User: Which surface of ribosome-binding factor A does this nanobody cover?

Target: MNPRRTQQIANRIQMLVSEILQREISDPRLNTLVVNRVELARDGSFARVYVSSYQTDIDADDVQKVLKKASGFIRKNLAGKLDMRIVPALRFQWDNSVKEGEEILSAIRKLNAEES

Starting nanobody: QVQLVESGGGSVQAGGSLRLSCVASGDTDSLYIMGWFRQAPGKEREGVAALLPDSRTTYYADSVKGRFTVSLDNAKNTVYLQMNSLKPEDTALYYCAAKPDPSPHVLRPEEYAYWGQGTQVTVSA

Modelled complex:
């Protein structure tokens, strides 16, 4: 899939997942999340969805566990709205980009395979 | 498959308290939300309270807020409904229910997949 199409689909997924979280989810740990960006695999097999919250007391580890449990429901809703033959699997990740320290950057370098 | 069994119902005078229990068994790891519902004679089943087992998030009908508390004992797979300051209008058959997804409308009975048999609560004036 070419880079332009990949980016167009990623932008649409960002918009649709944001809508699903806000309107189709009852869990306040999830329906207050912000979708910051989406990275779609070149073959369209999965999408990494980066999320954060403006709520200061939210537990990121708890939210990630709940997102994993809810991911099938979110993907099912996405499939009903996304105009594609194959709907990507969703991999949610807490967006630490503002709060990332040197230790996180060092660990990411060692684990470089997650981005490919 | 999930099975739900309620207990703790009974008769009490107005102003009294009762604690209902719901024991879940089977594929309980698949459950997202558990709830309590009630049905008075001649009325439709209505939502009372709901709880997300993986967190401390709870939901209450306006008519029971401040009087009822839902809680979970993960070690026993048991959801409780503590009912304080009971009123005659709380008289109903109380049901435990569960659903496997985070869809909205957590106090709507039609959203729930699994149901217990019910336990009777009677509050006399």
């Amino acid at each position: 899939m070419n880079p332009r199409r990949t980016q167009q689909i990623a932008n649409r997924i960002q918009m649709l997942v944001s809508e699903i979280l806000q309107r189709e989810i009852s869990d306040p740990r999830l329906n207050t999340l912000v979708v910051n960006r989406v990275e779609l695999a070149r073959d369209g097999s999965f999408a990494r969805v980066y999320v954060s919250s403006y709520q200061t007391d939210i537990d990121a580890d708890d939210v990630q566990k709940v997102l994993k449990k809810a991911s099938g429901f979110i993907r099912k809703n996405l499939a009903g709205k996304l105009d594609m033959r194959i709907v990507p699997a969703l991999r949610f990740q807490w967006d630490n980009s503002v709060k990332e320290g040197e230790e996180i950057l060092s660990a990411i370098r060692k684990l470089n395979a997650e981005e490919s | 498959q999930v099975q739900l069994v309620e207990s703790g119902g009974g008769s009490v005078q107005a102003g009294g308290s009762l604690r209902l229990s719901c024991v879940a068994s089977g594929d309980t790891d698949s459950l997202y939300i558990m709830g309590w519902f009630r049905q008075a004679p001649g009325k439709e089943r209505e939502g009372v309270a709901a709880l997300l087992p993986d967190s401390r998030t709870t939901y209450y009908a306006d008519s029971v807020k401040g009087r009822f508390t839902v809680s979970l004992d993960n070690a026993k797979n048991t959801v409780y409904l503590q009912m304080n300051s009971l009123k005659p209008e709380d008289t109903a058959l109380y049901y435990c229910a569960a659903k496997p997804d985070p869809s909205p409308h957590v106090l709507r009975p039609e959203e729930y997949a699994y149901w217990g048999q019910g336990t009777q609560v009677t509050v006399s004036a």

Advisor: It covers a target loop, I25 to L30, and neighboring helical residues including E24, V66, K69, A70 and F73. The structures and outcomes discussed here are all computed, and none comes from a binding experiment. Numbering is sequential along each chain, with no antibody scheme.

The binder's CDR1 meets target D27, V66 and K69, CDR2 follows the loop from S26 to R29, and CDR3 lies against E24, I25, S26, A70 and F73. Each mutant is built from and compared with the incumbent, the best design so far.

User: What do L52F and S103P do together?

Advisor: This mutant is predicted to bind worse. Originally, binder L52 rests against target D27, while S103 touches target F73 and makes a backbone hydrogen bond to S26. The mutant has no reliable placement. Proline's missing amide hydrogen or phenylalanine's bulk could be responsible.

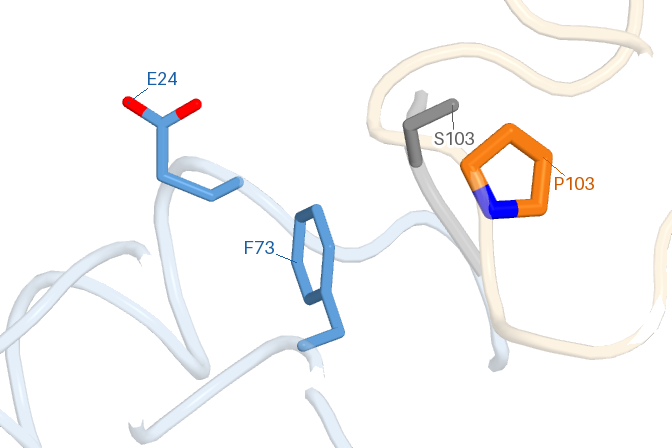
S103P is shown near target E24 and F73, with the old side chain gray, the new one orange and target residues blue. The close-ups each come from a single predicted structure, whose polar contacts are dashed; the text follows the consensus of the predictions, so the two can differ.

User: And P102M with S103N?

Advisor: Predicted affinity decreases. Binder P102 nestles against target I25, A70 and F73 and, like S103, hydrogen-bonds to S26 through its backbone. The new contacts are uncertain, but flexible methionine may hold this part of CDR3 less firmly than proline. Neither change is isolated.

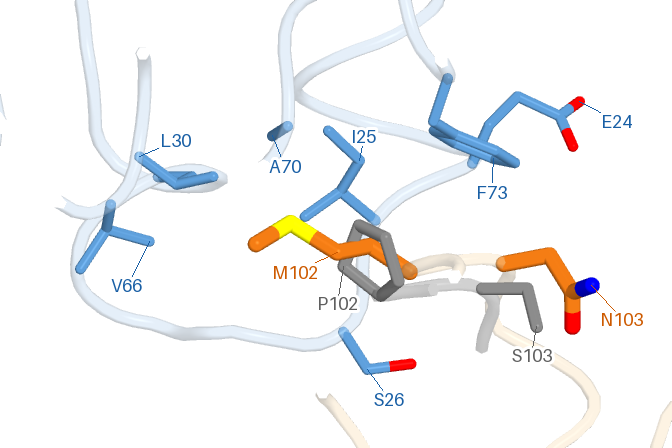
P102M and S103N appear with target residues including I25, S26, A70 and F73.

User: What about T57Y in CDR2?

Advisor: T57Y is predicted to be advantageous, and this mutant becomes the incumbent. Threonine only grazes target P28, whereas tyrosine lies against both P28 and R29. Its broad ring plausibly suits the proline ring and arginine's long side chain. The gain comes despite a lost salt bridge between binder D54 and target K69.

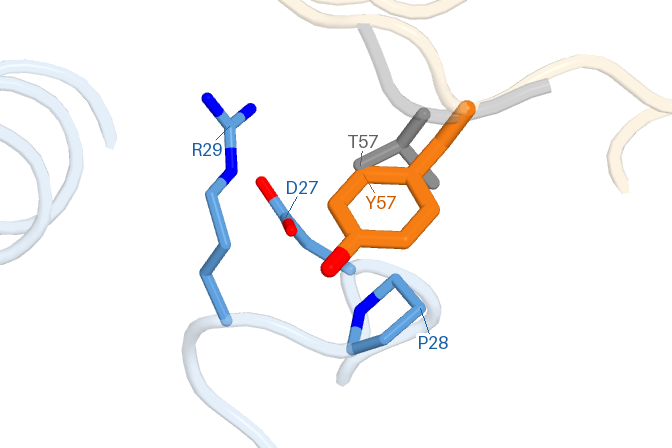
T57Y is shown beside target D27, P28 and R29.

User: How do L31D and L52R fare?

Advisor: They are expected to reduce affinity greatly. In the incumbent, the L31 backbone hydrogen-bonds to target K69, and L52 contacts target D27. The new charges look complementary to those partners, yet no dependable complex emerges. Stripping water from charged groups may cost more than pairing them returns.

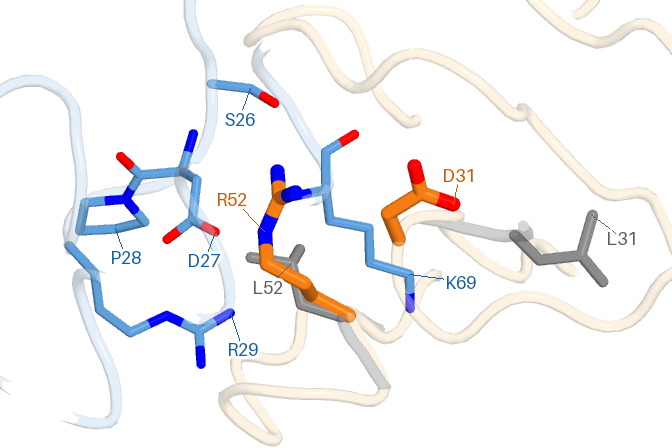
L31D and L52R are overlaid on the earlier pose, near target D27, R29 and K69.

User: What happens with Y32R?

Advisor: It is predicted to be severely damaging. Binder Y32 hydrogen-bonds to target D27 and lies against D27, K69 and A70, bridging loop and helix. The mutant cannot be placed with confidence, suggesting that a positive charge near D27 is no substitute for the ring and hydroxyl.

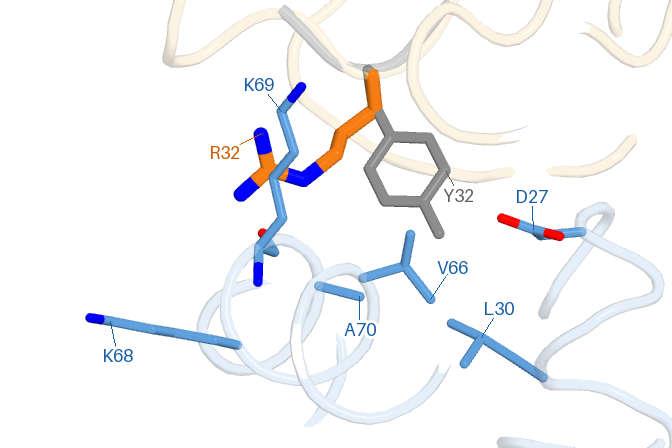
Y32R is superimposed on the earlier pose among target D27, V66, K69 and A70.

User: And L52D?

Advisor: Predicted affinity decreases sharply. The change puts a carboxylate where binder leucine meets target D27. Repulsion between the two acids is a reasonable inference, though there is no trustworthy structure to confirm it.

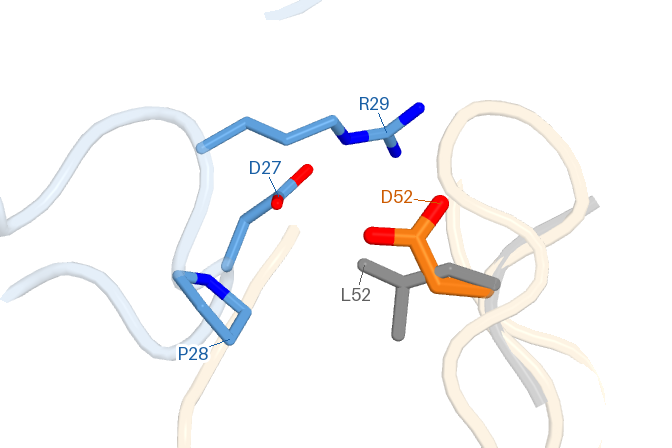
L52D is laid onto the earlier pose beside target D27, P28 and R29.

User: What comes of P53V with V106N?

Advisor: The pair is expected to enhance affinity, and both changes are carried forward. Binder position 53 only brushes target R29, before and after. At 106, valine's marginal contact with target S26 becomes a hydrogen bond from asparagine. That polar match may explain the gain, although valine could also help by altering CDR2's flexibility.

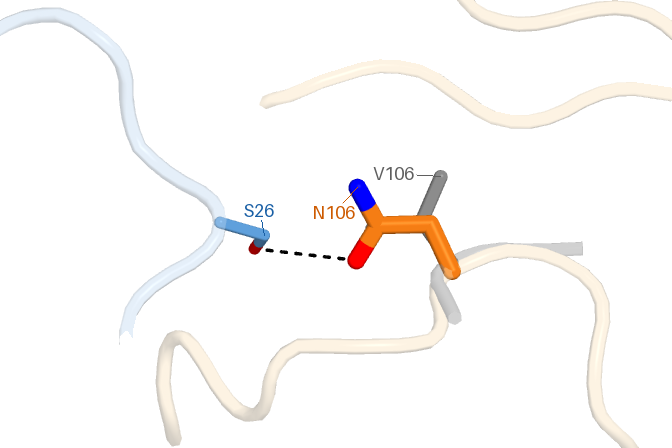
V106N is shown next to target S26.

User: How about Y57R with S103P?

Advisor: This mutant is far inferior by the score. It replaces the binder ring lying on target P28 and R29 and puts proline where the backbone bonds to target S26. Its binding arrangement is unresolved, and either change could be at fault.

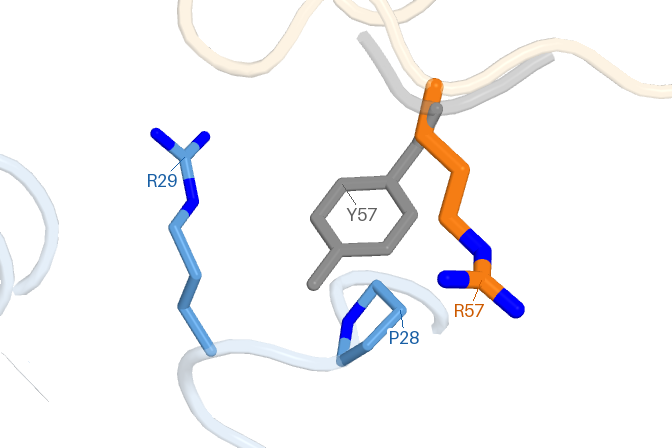
Y57R is overlaid on the earlier pose near target P28 and R29.

User: What do Y57P, Y59L and P104M do?

Advisor: Together they are predicted to be tolerated, with about the same result, so the incumbent stays. Binder P57 keeps target P28 but loses R29, and L59 gives up tyrosine's hydrogen bond to the S26 backbone. Meanwhile, M104 extends its contact from target E24 to I25 and S26, and binder D54 gains a salt bridge with R29. Gains and losses may cancel.

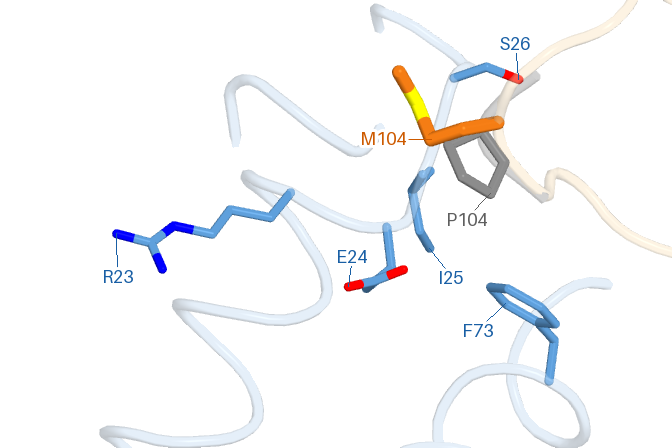
P104M appears with target residues including E24, I25 and S26.

User: And P104Q alone?

Advisor: Predicted affinity is essentially unchanged, and the change is not kept. Proline contacts target E24, while glutamine also reaches I25 and S26 and forms hydrogen bonds with the E24 and I25 backbones. The contacts do not explain why this brings no benefit.

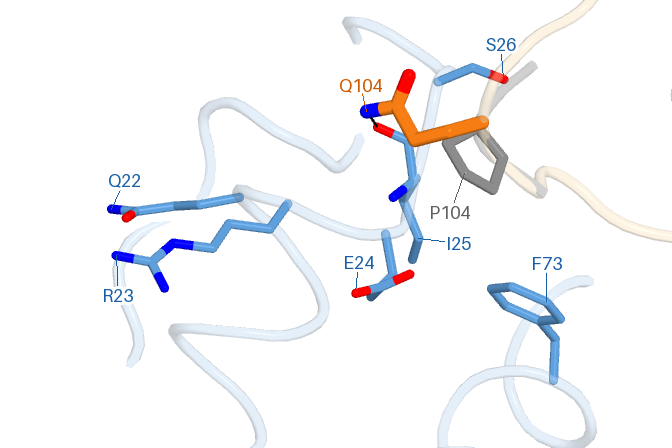
P104Q is shown with target residues including E24, I25, S26 and F73.

User: What does L31H do in CDR1?

Advisor: The mutant is predicted to bind much worse. Binder L31 bonds to target K69 through its backbone, which histidine could also supply, so that contact does not account for the loss. No reliable placement emerges, and leucine may matter for CDR1's shape.

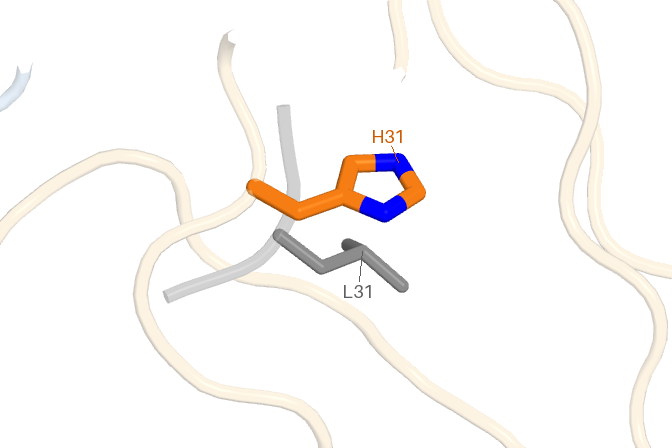
L31H is shown with no target residue close enough to draw.

User: What about S55Y, P104K and N106G?

Advisor: This mutant is superior by the score and becomes the incumbent. Binder Y55 lies against target R29, which serine scarcely reaches. K104 keeps the contact with target E24 and adds a salt bridge to it, plus a backbone hydrogen bond to S26. G106 loses asparagine's bond to S26.

Other bonds to target S26 rearrange: binder P102 loses its own, S103 gains one between backbones, and Y59 shifts from the serine's backbone to its side chain. The added ring and charge pair both plausibly help, but neither is tested alone.

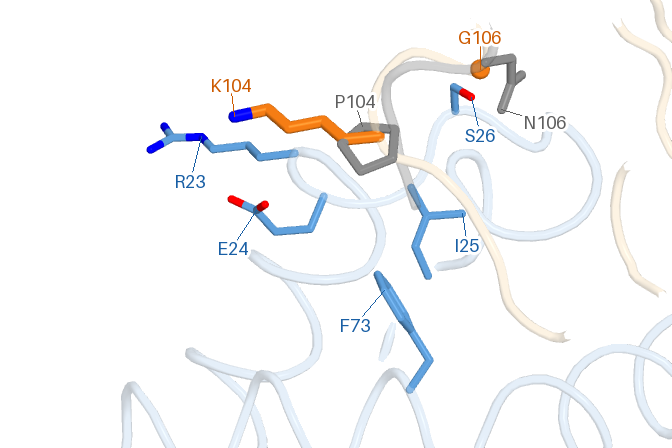
P104K and N106G appear near target E24, I25 and S26.

User: How do L52Y, S103I and G106T fare?

Advisor: They are predicted to be very damaging. In the incumbent, L52 meets target D27, S103 bonds to S26 through its backbone, and G106 hardly reaches S26. All three replacements are larger and might crowd the target loop, but the mutant's position is too uncertain to tell.

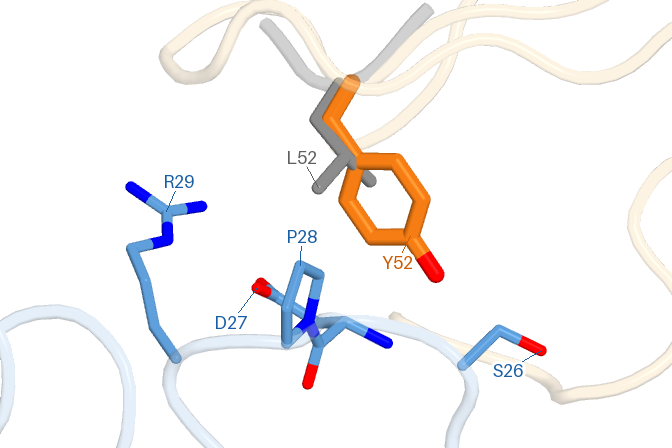
L52Y is shown with target S26, D27, P28 and R29.

User: And L52Y and S103I with Y55S?

Advisor: Predicted affinity again decreases steeply. Besides altering the binder residues facing target D27 and S26, this mutant removes the ring lying on R29. No convincing complex results. The two changes shared with the previous mutant are suspects, though these mutants cannot separate them.

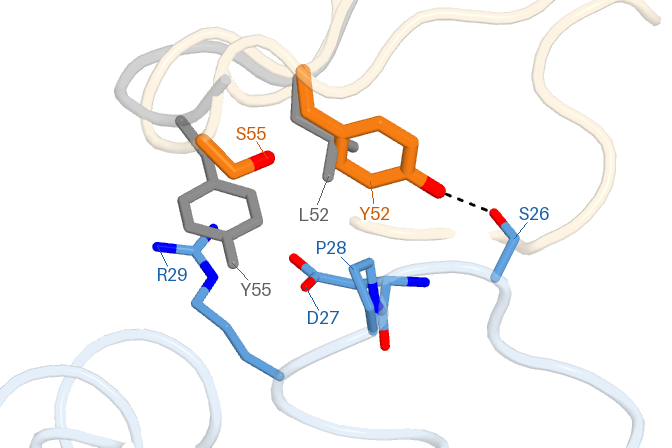
L52Y and Y55S appear along target residues S26 to R29.

User: What do Y32F and V53F do?

Advisor: They are expected to reduce affinity substantially. Binder F32 lacks the hydroxyl that lets tyrosine hydrogen-bond to target D27, while F53 adds bulk where valine has no stable target contact. Losing the hydroxyl is a plausible cause, but the new contacts are unknown and V53F may contribute.

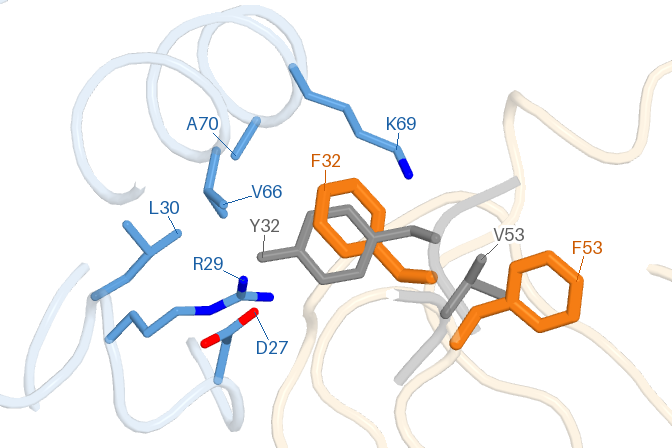
Y32F and V53F are shown with target residues including D27, R29, V66 and K69.

User: What does L52Y do by itself?

Advisor: It is predicted to bind far worse. Tyrosine keeps leucine's contact with target D27 and adds a hydrogen bond to its backbone. However, binder S103 loses its bonds to target S26 while gaining contact with F73, and K104 loses its salt bridge with E24. The larger side chain may disturb how CDR3 sits.

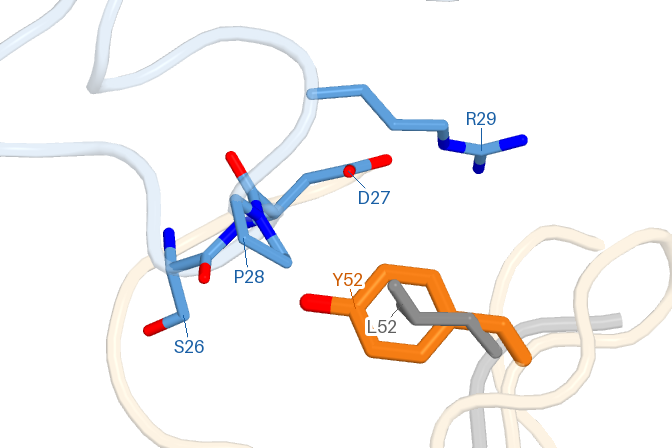
L52Y appears beside target S26, D27, P28 and R29.

User: And L52Y with D101E?

Advisor: The pair is markedly inferior by the score. Binder Y52 touches target D27 and hydrogen-bonds to S26 and the D27 backbone, while position 101 contacts F73 with either acid. These contacts do not explain the drop, but it matches that of L52Y alone, so lost CDR3 bonds may be only part of the problem with tyrosine.

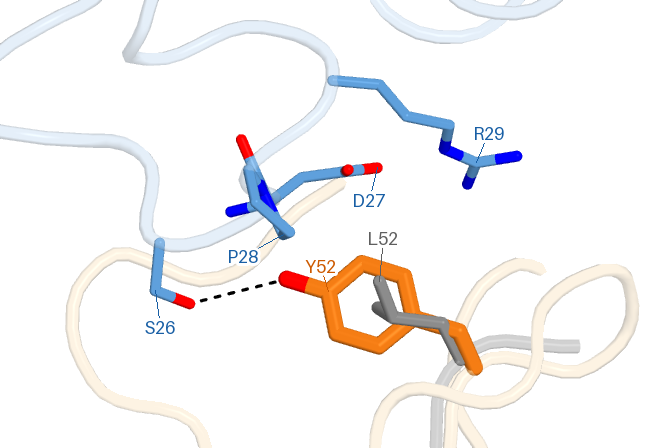
L52Y is drawn against target residues S26 to R29.

User: What happens with Y32G?

Advisor: Predicted affinity decreases greatly. Glycine removes the binder side chain that hydrogen-bonds to target D27 and lies against D27, V66 and K69. The mutant has no dependable placement, perhaps because it leaves a gap and loosens CDR1.

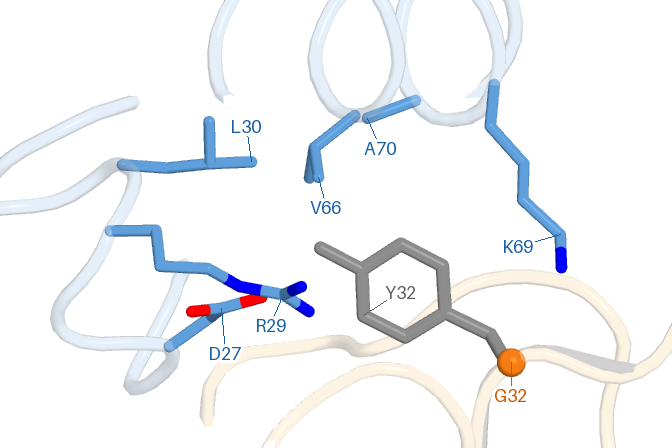
Y32G is overlaid on the earlier pose near target D27, V66, K69 and A70.

User: Which design is best overall?

Advisor: The incumbent carrying P53V, S55Y, T57Y, P104K and V106G is predicted to bind far better than the start, with moderate confidence in its modelled interface.

Its sequence: QVQLVESGGGSVQAGGSLRLSCVASGDTDSLYIMGWFRQAPGKEREGVAALLVDYRYTYYADSVKGRFTVSLDNAKNTVYLQMNSLKPEDTALYYCAAKPDPSKHGLRPEEYAYWGQGTQVTVSA

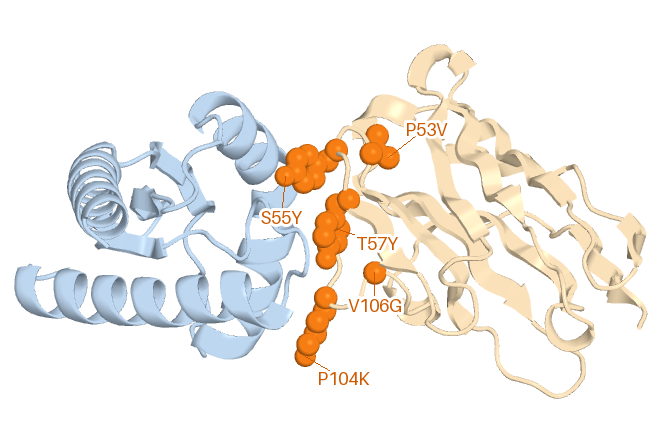
The whole complex shows the target in pale blue and the binder in pale orange, with side chains that differ from the start as orange spheres.

User: What does this target want from a binder?

Advisor: The predictions favor keeping binder Y32 and L52 around target D27: a tyrosine that hydrogen-bonds while reaching the helix, and a moderately sized aliphatic side chain. They also favor retaining L31, whose backbone meets target K69. Aromatic rings at binder 55 and 57 suit target R29 and P28, with the clearest evidence at 57.

In CDR3, the favored design has D101 against target F73, P102 against I25, A70 and F73, and a small S103 whose backbone bonds to S26, though none of these is changed alone. Binder 104 accepts several long side chains, and lysine there pairs with target E24.

The predictions argue against aspartate or tyrosine at binder 52, arginine or glycine at 32, and histidine at 31. Every combination altering S103 also fares worse. An extra hydrogen bond or a seemingly matched charge does not by itself ensure higher predicted affinity.